Design review of a minibinder against a Ningirsuvirus tRNA nucleotidyltransferase

The target was a tRNA nucleotidyltransferase from Ningirsuvirus, or possibly one domain of it, with this sequence: MSIKSNYVAIQVADHIRTFVGKRAIIAGGCARDVHFGIEPKDYDIILPRLAHYDNIRAALDALDVSYREMNFYRYNEGSESDRVAYCFKFTYQGIDFDLLVYLIDEAAEAPAHFDFNLNQFILDAEGHAEFVGEFHPDEGLVAIRGDHSPKREAYVKAKYQQLYATH

The site was a patch of loops, strands and helical turns where aromatic side chains lay among charged ones. The binder was an 85-residue miniprotein, which began as: MTKEEAKELAREFIKDIKNMPLDDPKKVYLRLNKIVGHIEMGVEYFSKESIKKVKDTMEKVFSSAPEDKKEIADKLIKVLEELLK

Structure prediction before any mutation:
């Protein structure tokens, strides 16, 4: 059974790839949720460096969406977003998206920089979740970076317990 | 982004390079890569004058830096050189 919003997210990611000329991935909490059979509330789409600003804007303009741009230059070092240059936030067909430009050579490298193994999932082209980290969350919750806030750590720990208690 | 925002951002980059702590090469890479990545992403909005000033500041600050930090800066300076021509 497919989550219908996954297909919208895959279409959006492919649309962006066409305009930007760089592969995009759908990753993180949204893909984790799909792994556990939960419909995501929002989707993160990740682009690598050299995803040019005007091409991203052209892609979003072609979707006829209003978007908010967030410049991450002043974001705190040591947060999970310290490798993010920009975030473009928009809603398309009732689904919320964060389009993130990571300062990495390939989008597929981004999960290695996430805060916890629990979040190291991607969606494939067919809308299925794939774990891409080194330590599967079935074996425990592992911090990848170690520099996340206490509030973020508490949130992820609570989420981990919730997800595995209901399996 | 606007050209006015890019000009202001370039001034912030120069200030941050001049005041950059050089104690941790991973942090030096992250900070410089962030600066260069913002210029690359928005290259049409940064004047060549602004890009050159950022490059020149990196060259000046890192000319006497420890070798590991100088190597990091040299690689990223080459990226800026490509954006200039």
């Amino acid at each position: 059974m497919s989550i219908k919003s996954n297909y919208v997210a895959i279409q959006v990611a492919d649309h962006i790839r066409t305009f930007v000329g760089k592969r995009a991935i759908i990753a993180g909490g949204c893909a984790r949720d799909v792994h556990f059979g939960i419909e995501p509330k929002d989707y993160d789409i990740i682009l690598p460096r050299l995803a040019h600003y005007d091409n991203i804007r052209a892609a979003l303009d072609a979707l006829d969406v209003s978007y908010r741009e967030m410049n991450f230059y002043r974001y705190n070092e040591g947060s999970e977003s310290d490798r993010v240059a920009y975030c473009f936030k928009f809603t398309y067909q009732g689904i919320d998206f964060d389009l993130l430009v990571y300062l990495i050579d390939e989008a597929a490298e981004a999960p290695a920089h996430f805060d916890f193994n629990l979040n190291q999932f991607i969606l494939d082209a067919e809308g299925h979740a794939e774990f891409v980290g080194e330590f599967h969350p079935d074996e425990g919750l592992v911090a990848i970076r170690g520099d996340h806030s206490p509030k973020r750590e508490a949130y992820v720990k609570a989420k981990y317990q919730q997800l595995y208690a209901t399996h | 982004m606007t050209k006015e925002e890019a000009k202001e951002l370039a001034r912030e980059f120069i200030k941050d390079i001049k005041n950059m702590p050089l104690d941790d090469p991973k942090k030096v890479y992250l900070r410089l890569n962030k600066i260069v990545g913002h210029i690359e992403m928005g290259v049409e909005y940064f004047s060549k004058e602004s890009i050159k000033k950022v490059k020149d500041t990196m060259e000046k600050v890192f000319s006497s830096a420890p070798e590991d930090k100088k190597e990091i800066a040299d690689k990223l300076i080459k990226v800026l050189e490509e954006l200039l021509k």

Most of the starting interface came from the binder's second helix. Its Asn33 and Glu40 engaged target Arg49, its Lys34, Ile35 and His38 gathered around target Tyr73, and its Met41 and Tyr45 lay against target Tyr53. From the first helix, Phe13 also met target Tyr73, while Glu12 and Asp16 formed salt bridges with target Arg74.

All structures and binding effects described here were predicted by computation, and none was measured in a laboratory. Each trial made one mutation in the incumbent, the best design up to that point, and was judged against it.

The first trial put asparagine in place of Val43, on the binder's second helix, and was strongly disfavored by the calculation. Valine had only grazed target His52, yet with asparagine the binder could no longer be placed on the target with confidence. So slight a contact did not explain so large a loss. Asparagine is polar and a poor helix former, and it may have unsettled the helix or the binder's own packing.

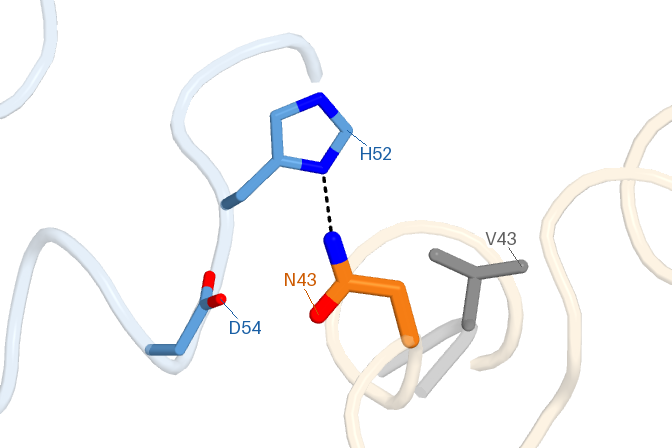
Asparagine in place of binder Val43 near target His52 and Asp54, with the old side chain in gray, the new one in orange and target residues in blue. Only one of the repeated predictions is pictured each time, with dashes for its possible hydrogen bonds; the discussion ignores those that don't recur across predictions.

Phenylalanine in place of Gly37, in the same helix, was predicted to be deleterious. Glycine had made only glancing contact with target Arg49 and Leu103. The ring packed against both and against target Ala85, and binder His38 gained hydrogen bonds to target Tyr86. However, binder Asn33 lost its hydrogen bond to the backbone of target Leu103, and binder Glu40 lost both its packing against target Leu50 and its backbone hydrogen bond to target His52. A side chain here probably displaced the helix from where its neighbors fitted best.

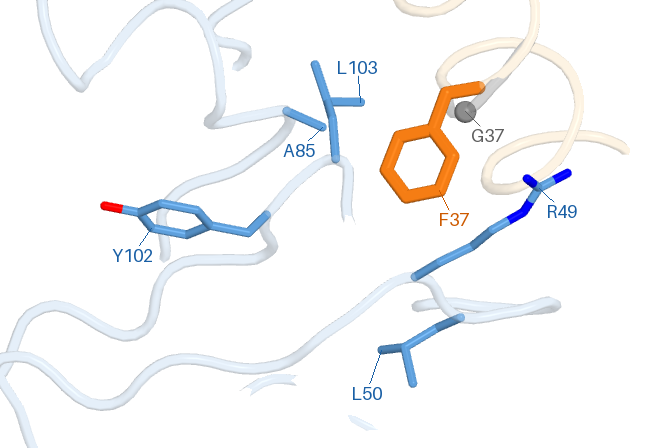
Phenylalanine in place of binder Gly37, with target Arg49, Leu50, Ala85, Tyr102 and Leu103.

Next came tryptophan in place of binder His38, which was expected to hurt binding. Histidine had rested against target Tyr73, Ala85 and Tyr86. Tryptophan kept those partners, reached target Asn71 and made a hydrogen bond to the backbone of Ala85, while binder Met1 lost a backbone hydrogen bond to target Glu69. The local contacts gave no clear reason for the result, although the larger ring may have been awkward to accommodate.

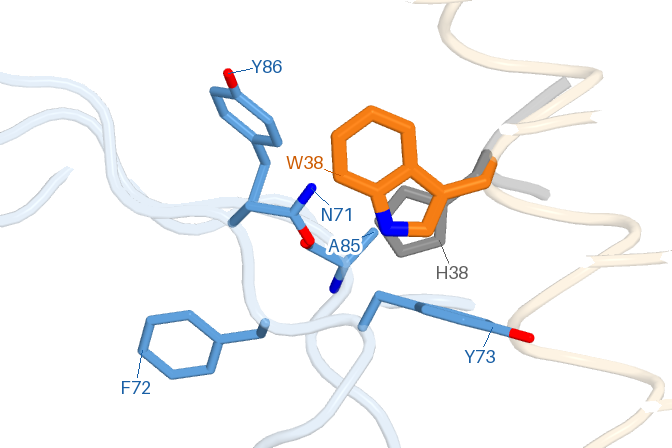
Tryptophan in place of binder His38, with target Asn71, Phe72, Tyr73, Ala85 and Tyr86.

Methionine in place of Ile35, also on the second helix, was computed to be favorable, and this design became the incumbent. Both side chains packed against target Tyr73, so the gain involved no new partner. Methionine is flexible, its sulfur sits well against aromatic rings, and it suits a helix better than the beta-branched isoleucine. Any of these properties could have contributed.

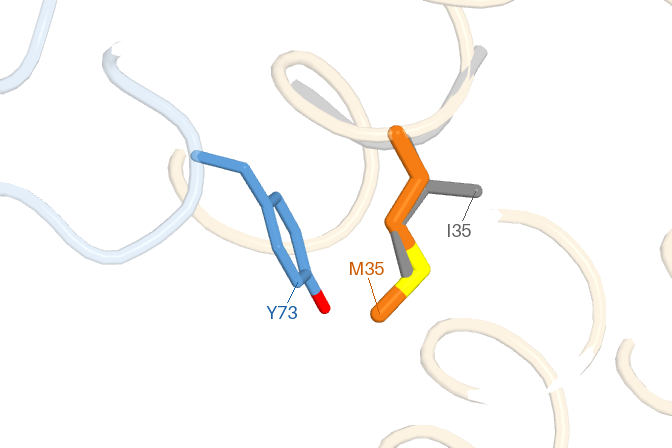
Methionine in place of binder Ile35, beside target Tyr73.

With Met35 carried forward, phenylalanine in place of the neighboring Lys34 was predicted to be highly deleterious. Lysine had laid its aliphatic stem against target Tyr73 and Leu103 while hydrogen bonding to the target backbone at Phe72 and Tyr75. The mutant yielded no reliable model of the complex. A phenyl ring offers hydrophobic surface but cannot donate hydrogen bonds, which suggested that this target loop needed a slender side chain with a polar tip.

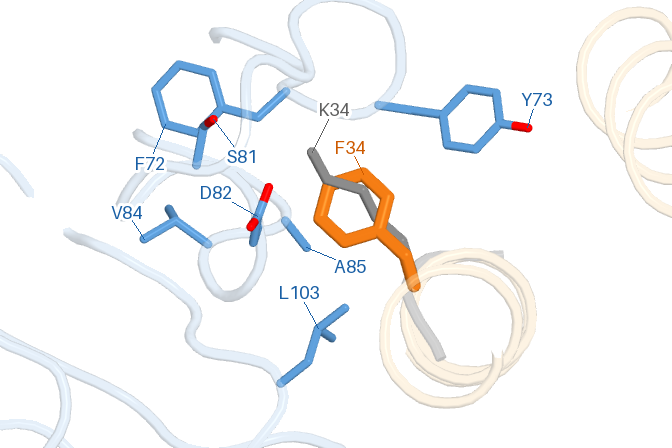
Phenylalanine in place of binder Lys34, with target residues including Phe72, Tyr73, Asp82 and Leu103.

Lysine in place of Arg31, a turn earlier in the helix, was predicted to be neutral and was not kept. Arginine had lain against target Glu77 and formed a salt bridge with it. Lysine leaned on target Tyr73 instead, and binder Lys34 picked up a hydrogen bond to the backbone of target Ser81. Either the salt bridge was worth little or the new contacts made up for it.

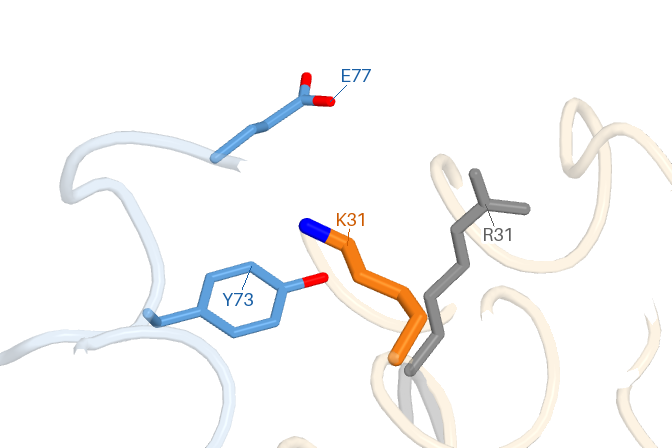
Lysine in place of binder Arg31, with target Tyr73 and Glu77.

On the binder's first helix, tryptophan in place of Glu12 was disfavored by the calculation. The salt bridge to target Arg74 gave way to packing against the same arginine. Farther off, binder His38 gained a hydrogen bond to target Tyr86, but binder Met41 lost its packing against target Tyr53 and Phe88. Tryptophan often pairs well with arginine, so the cost may have come from its bulk shifting the binder and loosening that distant hydrophobic contact.

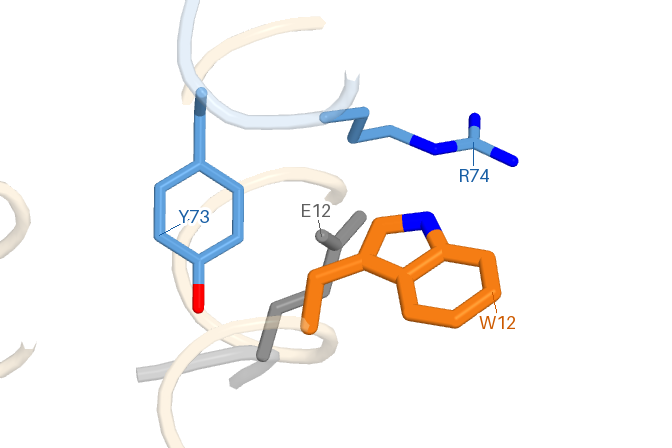
Tryptophan in place of binder Glu12, with target Tyr73 and Arg74.

Glutamine in place of binder Gly37 was expected to hurt binding badly. Where glycine had just brushed target Arg49 and Leu103, glutamine pressed against both, reached target Ala85 and hydrogen bonded to the backbone of target Tyr102. As with phenylalanine, the added contacts came with a poorer prediction. Crowding was a plausible cause in both cases, and glutamine may have paid a further price for partly burying its amide.

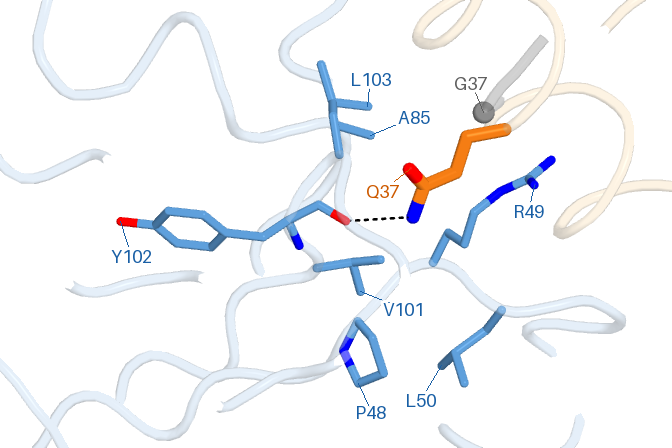
Glutamine in place of binder Gly37, with target residues including Arg49, Ala85, Tyr102 and Leu103.

Phenylalanine in place of Met41, on the second helix, was predicted to be beneficial and joined Met35 in the incumbent. Methionine had occupied a hydrophobic pocket formed by target Tyr53, Tyr86, Phe88 and Val101, with a main-chain hydrogen bond to the backbone of Tyr53. Phenylalanine preserved all of this and added packing against target His52. A rigid ring probably filled this largely aromatic pocket better than the flexible methionine chain.

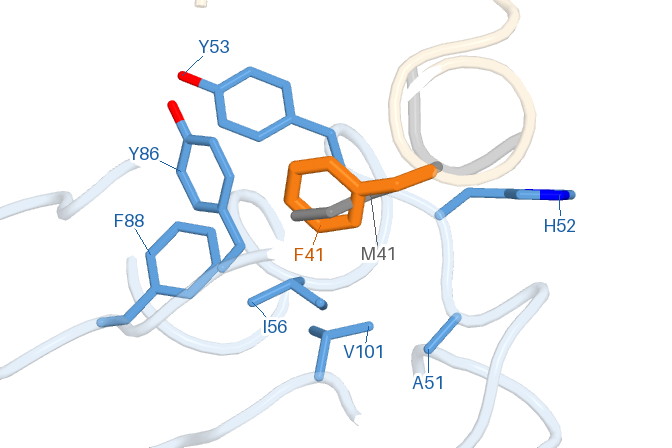
Phenylalanine in place of binder Met41, with target residues including His52, Tyr53, Tyr86, Phe88 and Val101.

Isoleucine in place of the new Phe41 was neither favored nor disfavored, so phenylalanine stayed. Isoleucine kept the backbone hydrogen bond to target Tyr53 and the packing against Tyr86 and Val101, but traded packing with His52, Tyr53 and Phe88 for contact with target Arg49. Elsewhere, binder Leu9 reached target Asn71 and binder His38 gained hydrogen bonds to target Tyr86, while binder Asn33 lost its bond to target Leu103 and binder Glu40 drew away from target Leu50. An aromatic ring was apparently not essential, since a branched hydrophobic residue did about as well in a somewhat different arrangement.

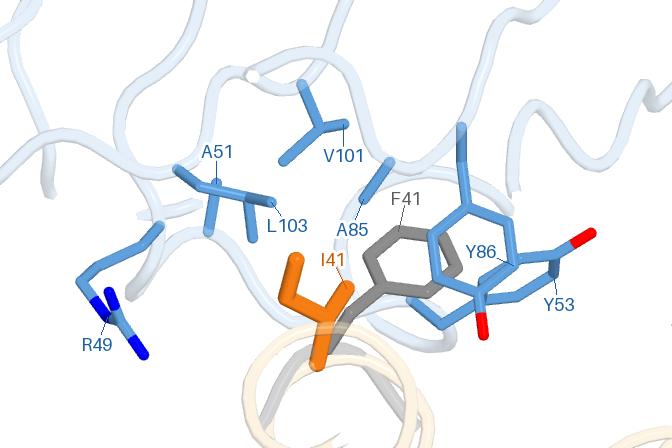
Isoleucine in place of binder Phe41, with target residues including Arg49, Tyr53, Tyr86 and Val101.

At the binder's C terminus, glutamine in place of Lys85 was computed to make no appreciable difference, and the incumbent stood. Neither residue held a lasting contact with the target. The hydrogen bond from binder Asn33 to the backbone of target Leu103 disappeared here too, which suggested that losing it alone cost little.

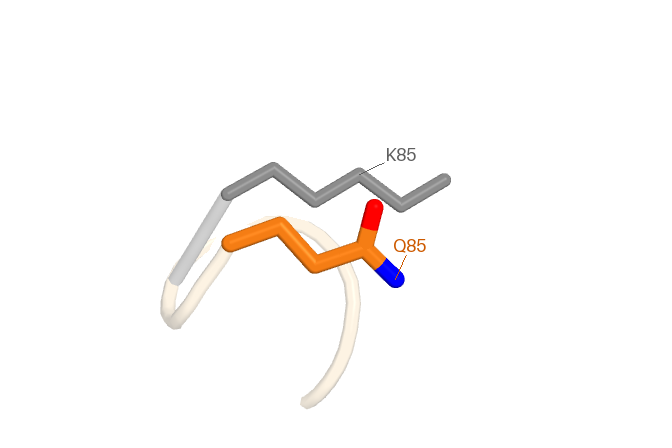
Glutamine in place of binder Lys85, with no target residue near enough to be drawn.

Leucine in place of binder Glu12 was predicted to be neutral and was not adopted. It gave up the salt bridge to target Arg74 and packed against that arginine and target Tyr73, and binder Asp16 also settled against Tyr73. Modest hydrophobic contact could apparently stand in for the charge pair. The earlier penalty for tryptophan was therefore more likely a matter of size or shape than of lost charge.

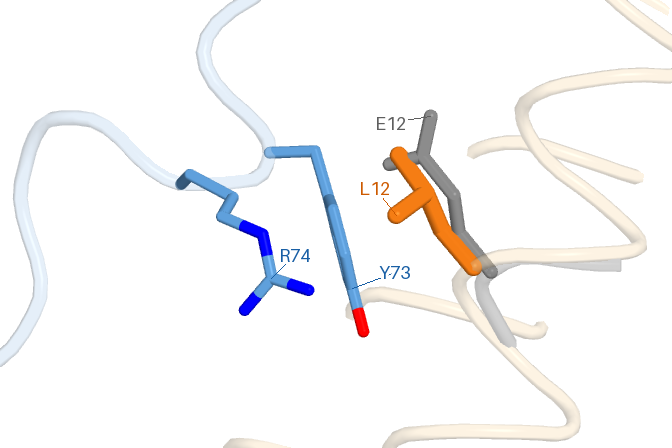
Leucine in place of binder Glu12, with target Tyr73 and Arg74.

Glutamine in place of Gly37 was then tried in the binder carrying Phe41, and was again strongly disfavored. It turned glycine's faint contacts with target Arg49 and Leu103 into full packing, and Phe41 gained contact with target Ala51 and Ile56. However, binder Asn33 and His38 lost their hydrogen bonds to the target backbone at Leu103 and Ala85, respectively. A large penalty in both backgrounds supported the inference that the helix passed too close to the target here for a sizeable side chain.

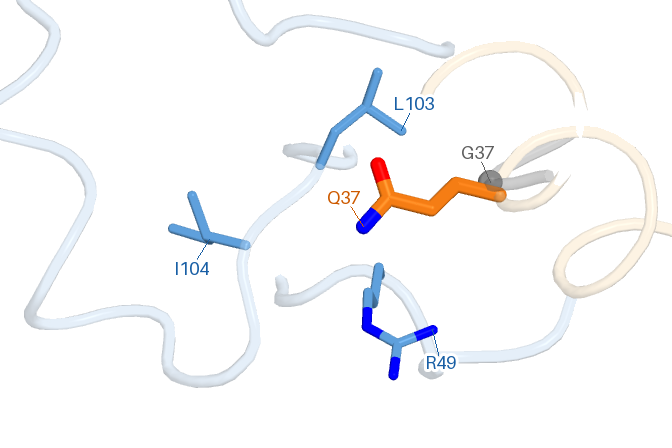
Glutamine in place of binder Gly37, with target Arg49, Leu103 and Ile104.

Tyrosine in place of Leu30, early in the second helix, was expected neither to help nor to hurt, and leucine was retained. In the incumbent, leucine only skimmed target Asp82 and Arg83, whereas tyrosine lay against Arg83. This charged patch was probably exposed enough to solvent that a larger ring gained little from it.

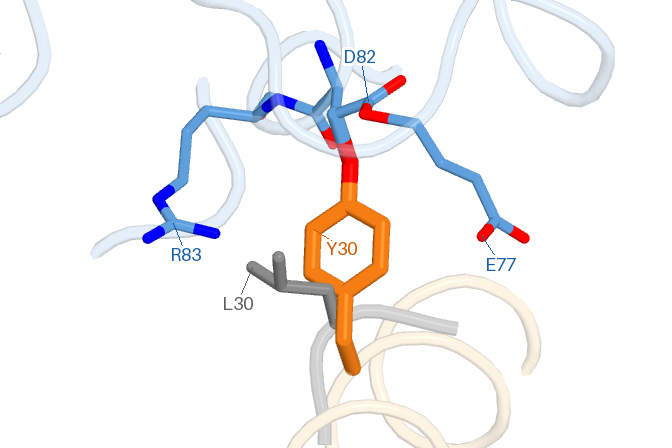
Tyrosine in place of binder Leu30, with target Glu77, Asp82 and Arg83.

The calculation favored phenylalanine in place of binder Gly42, and the mutation was carried into the incumbent. Glycine had scarcely reached target Tyr53, whereas the ring packed against both Tyr53 and Tyr86. Binder Lys34 also gained contact with target Asp82, binder His38 a hydrogen bond to target Asn71, and binder Phe41 contact with target Ala51. In exchange, binder Met1 lost its backbone hydrogen bond to target Glu69 and binder Leu9 left target Tyr73. Unlike Gly37, this glycine seemed to face unfilled space, where a ring could extend the aromatic cluster around Phe41.

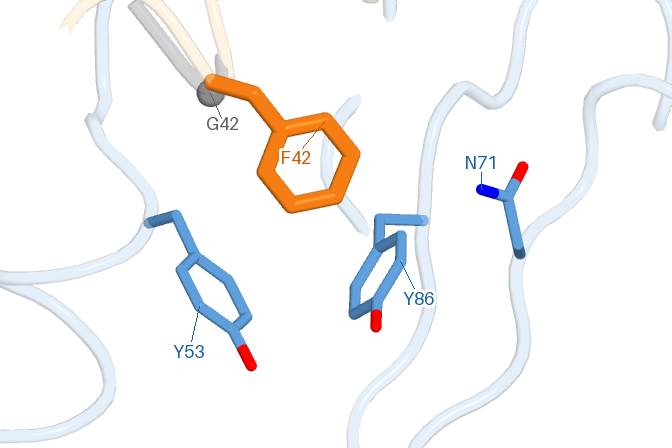
Phenylalanine in place of binder Gly42, with target Tyr53, Asn71 and Tyr86.

Tyrosine in place of binder Val43 was computed to be neutral and left the incumbent unchanged. Valine's marginal contact with target His52 vanished, and tyrosine found no steady partner on the target. That contact thus appeared dispensable, and the earlier result with asparagine more plausibly reflected the binder's own need for a residue with some hydrophobic bulk here.

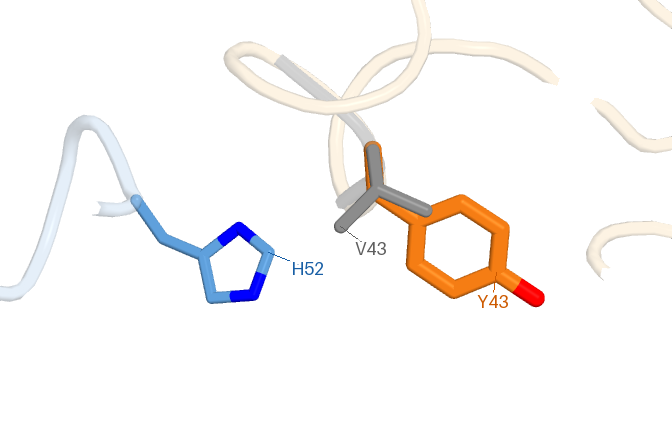
Tyrosine in place of binder Val43, near target His52.

The best design overall combined methionine in place of Ile35, phenylalanine in place of Met41 and phenylalanine in place of Gly42. It was strongly favored by the calculation over the starting design, and its interface was predicted with confidence. Its sequence was: MTKEEAKELAREFIKDIKNMPLDDPKKVYLRLNKMVGHIEFFVEYFSKESIKKVKDTMEKVFSSAPEDKKEIADKLIKVLEELLK

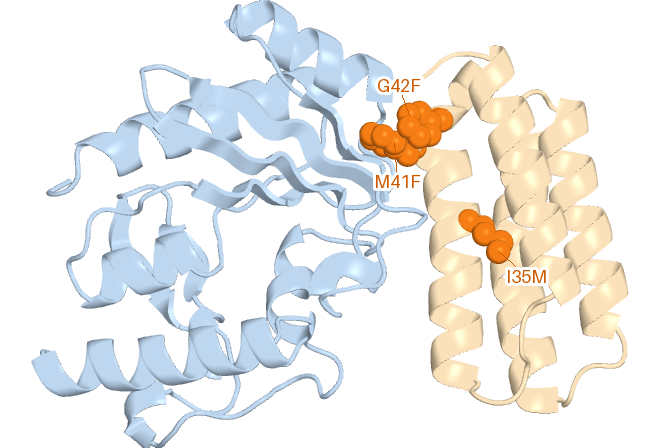
The whole final complex, with the target in pale blue, the binder in pale orange and the mutated Met35, Phe41 and Phe42 side chains as orange spheres.

Taken together, the predictions favored a binder that covered two aromatic regions of the target. At the pocket formed by target Tyr53, Tyr86, Phe88 and Val101, they favored phenylalanine at binder position 41, with isoleucine about as good, and another phenylalanine at 42 against the tyrosines. Around target Tyr73, they preferred methionine to isoleucine at binder position 35, histidine to tryptophan at 38 and, by a wide margin, lysine to phenylalanine at 34, where lysine could bond to the target backbone. Polar contacts from binder Asp16 to target Tyr73 and Arg74, from binder Asn33 and Glu40 to target Arg49, and from binder Tyr45 to target Asp54 were present in both the starting and final designs, though those binder residues were never mutated.

The predictions argued for keeping glycine at binder position 37, where phenylalanine and especially glutamine were disfavored, and for avoiding asparagine at 43 and tryptophan at 12. The other mutations tried at 12, 30, 31, 43 and 85 made little difference. Extra contact was no guarantee of better predicted binding, and aromatic bulk was favored only beside target Tyr53 and Tyr86, where there appeared to be room for it.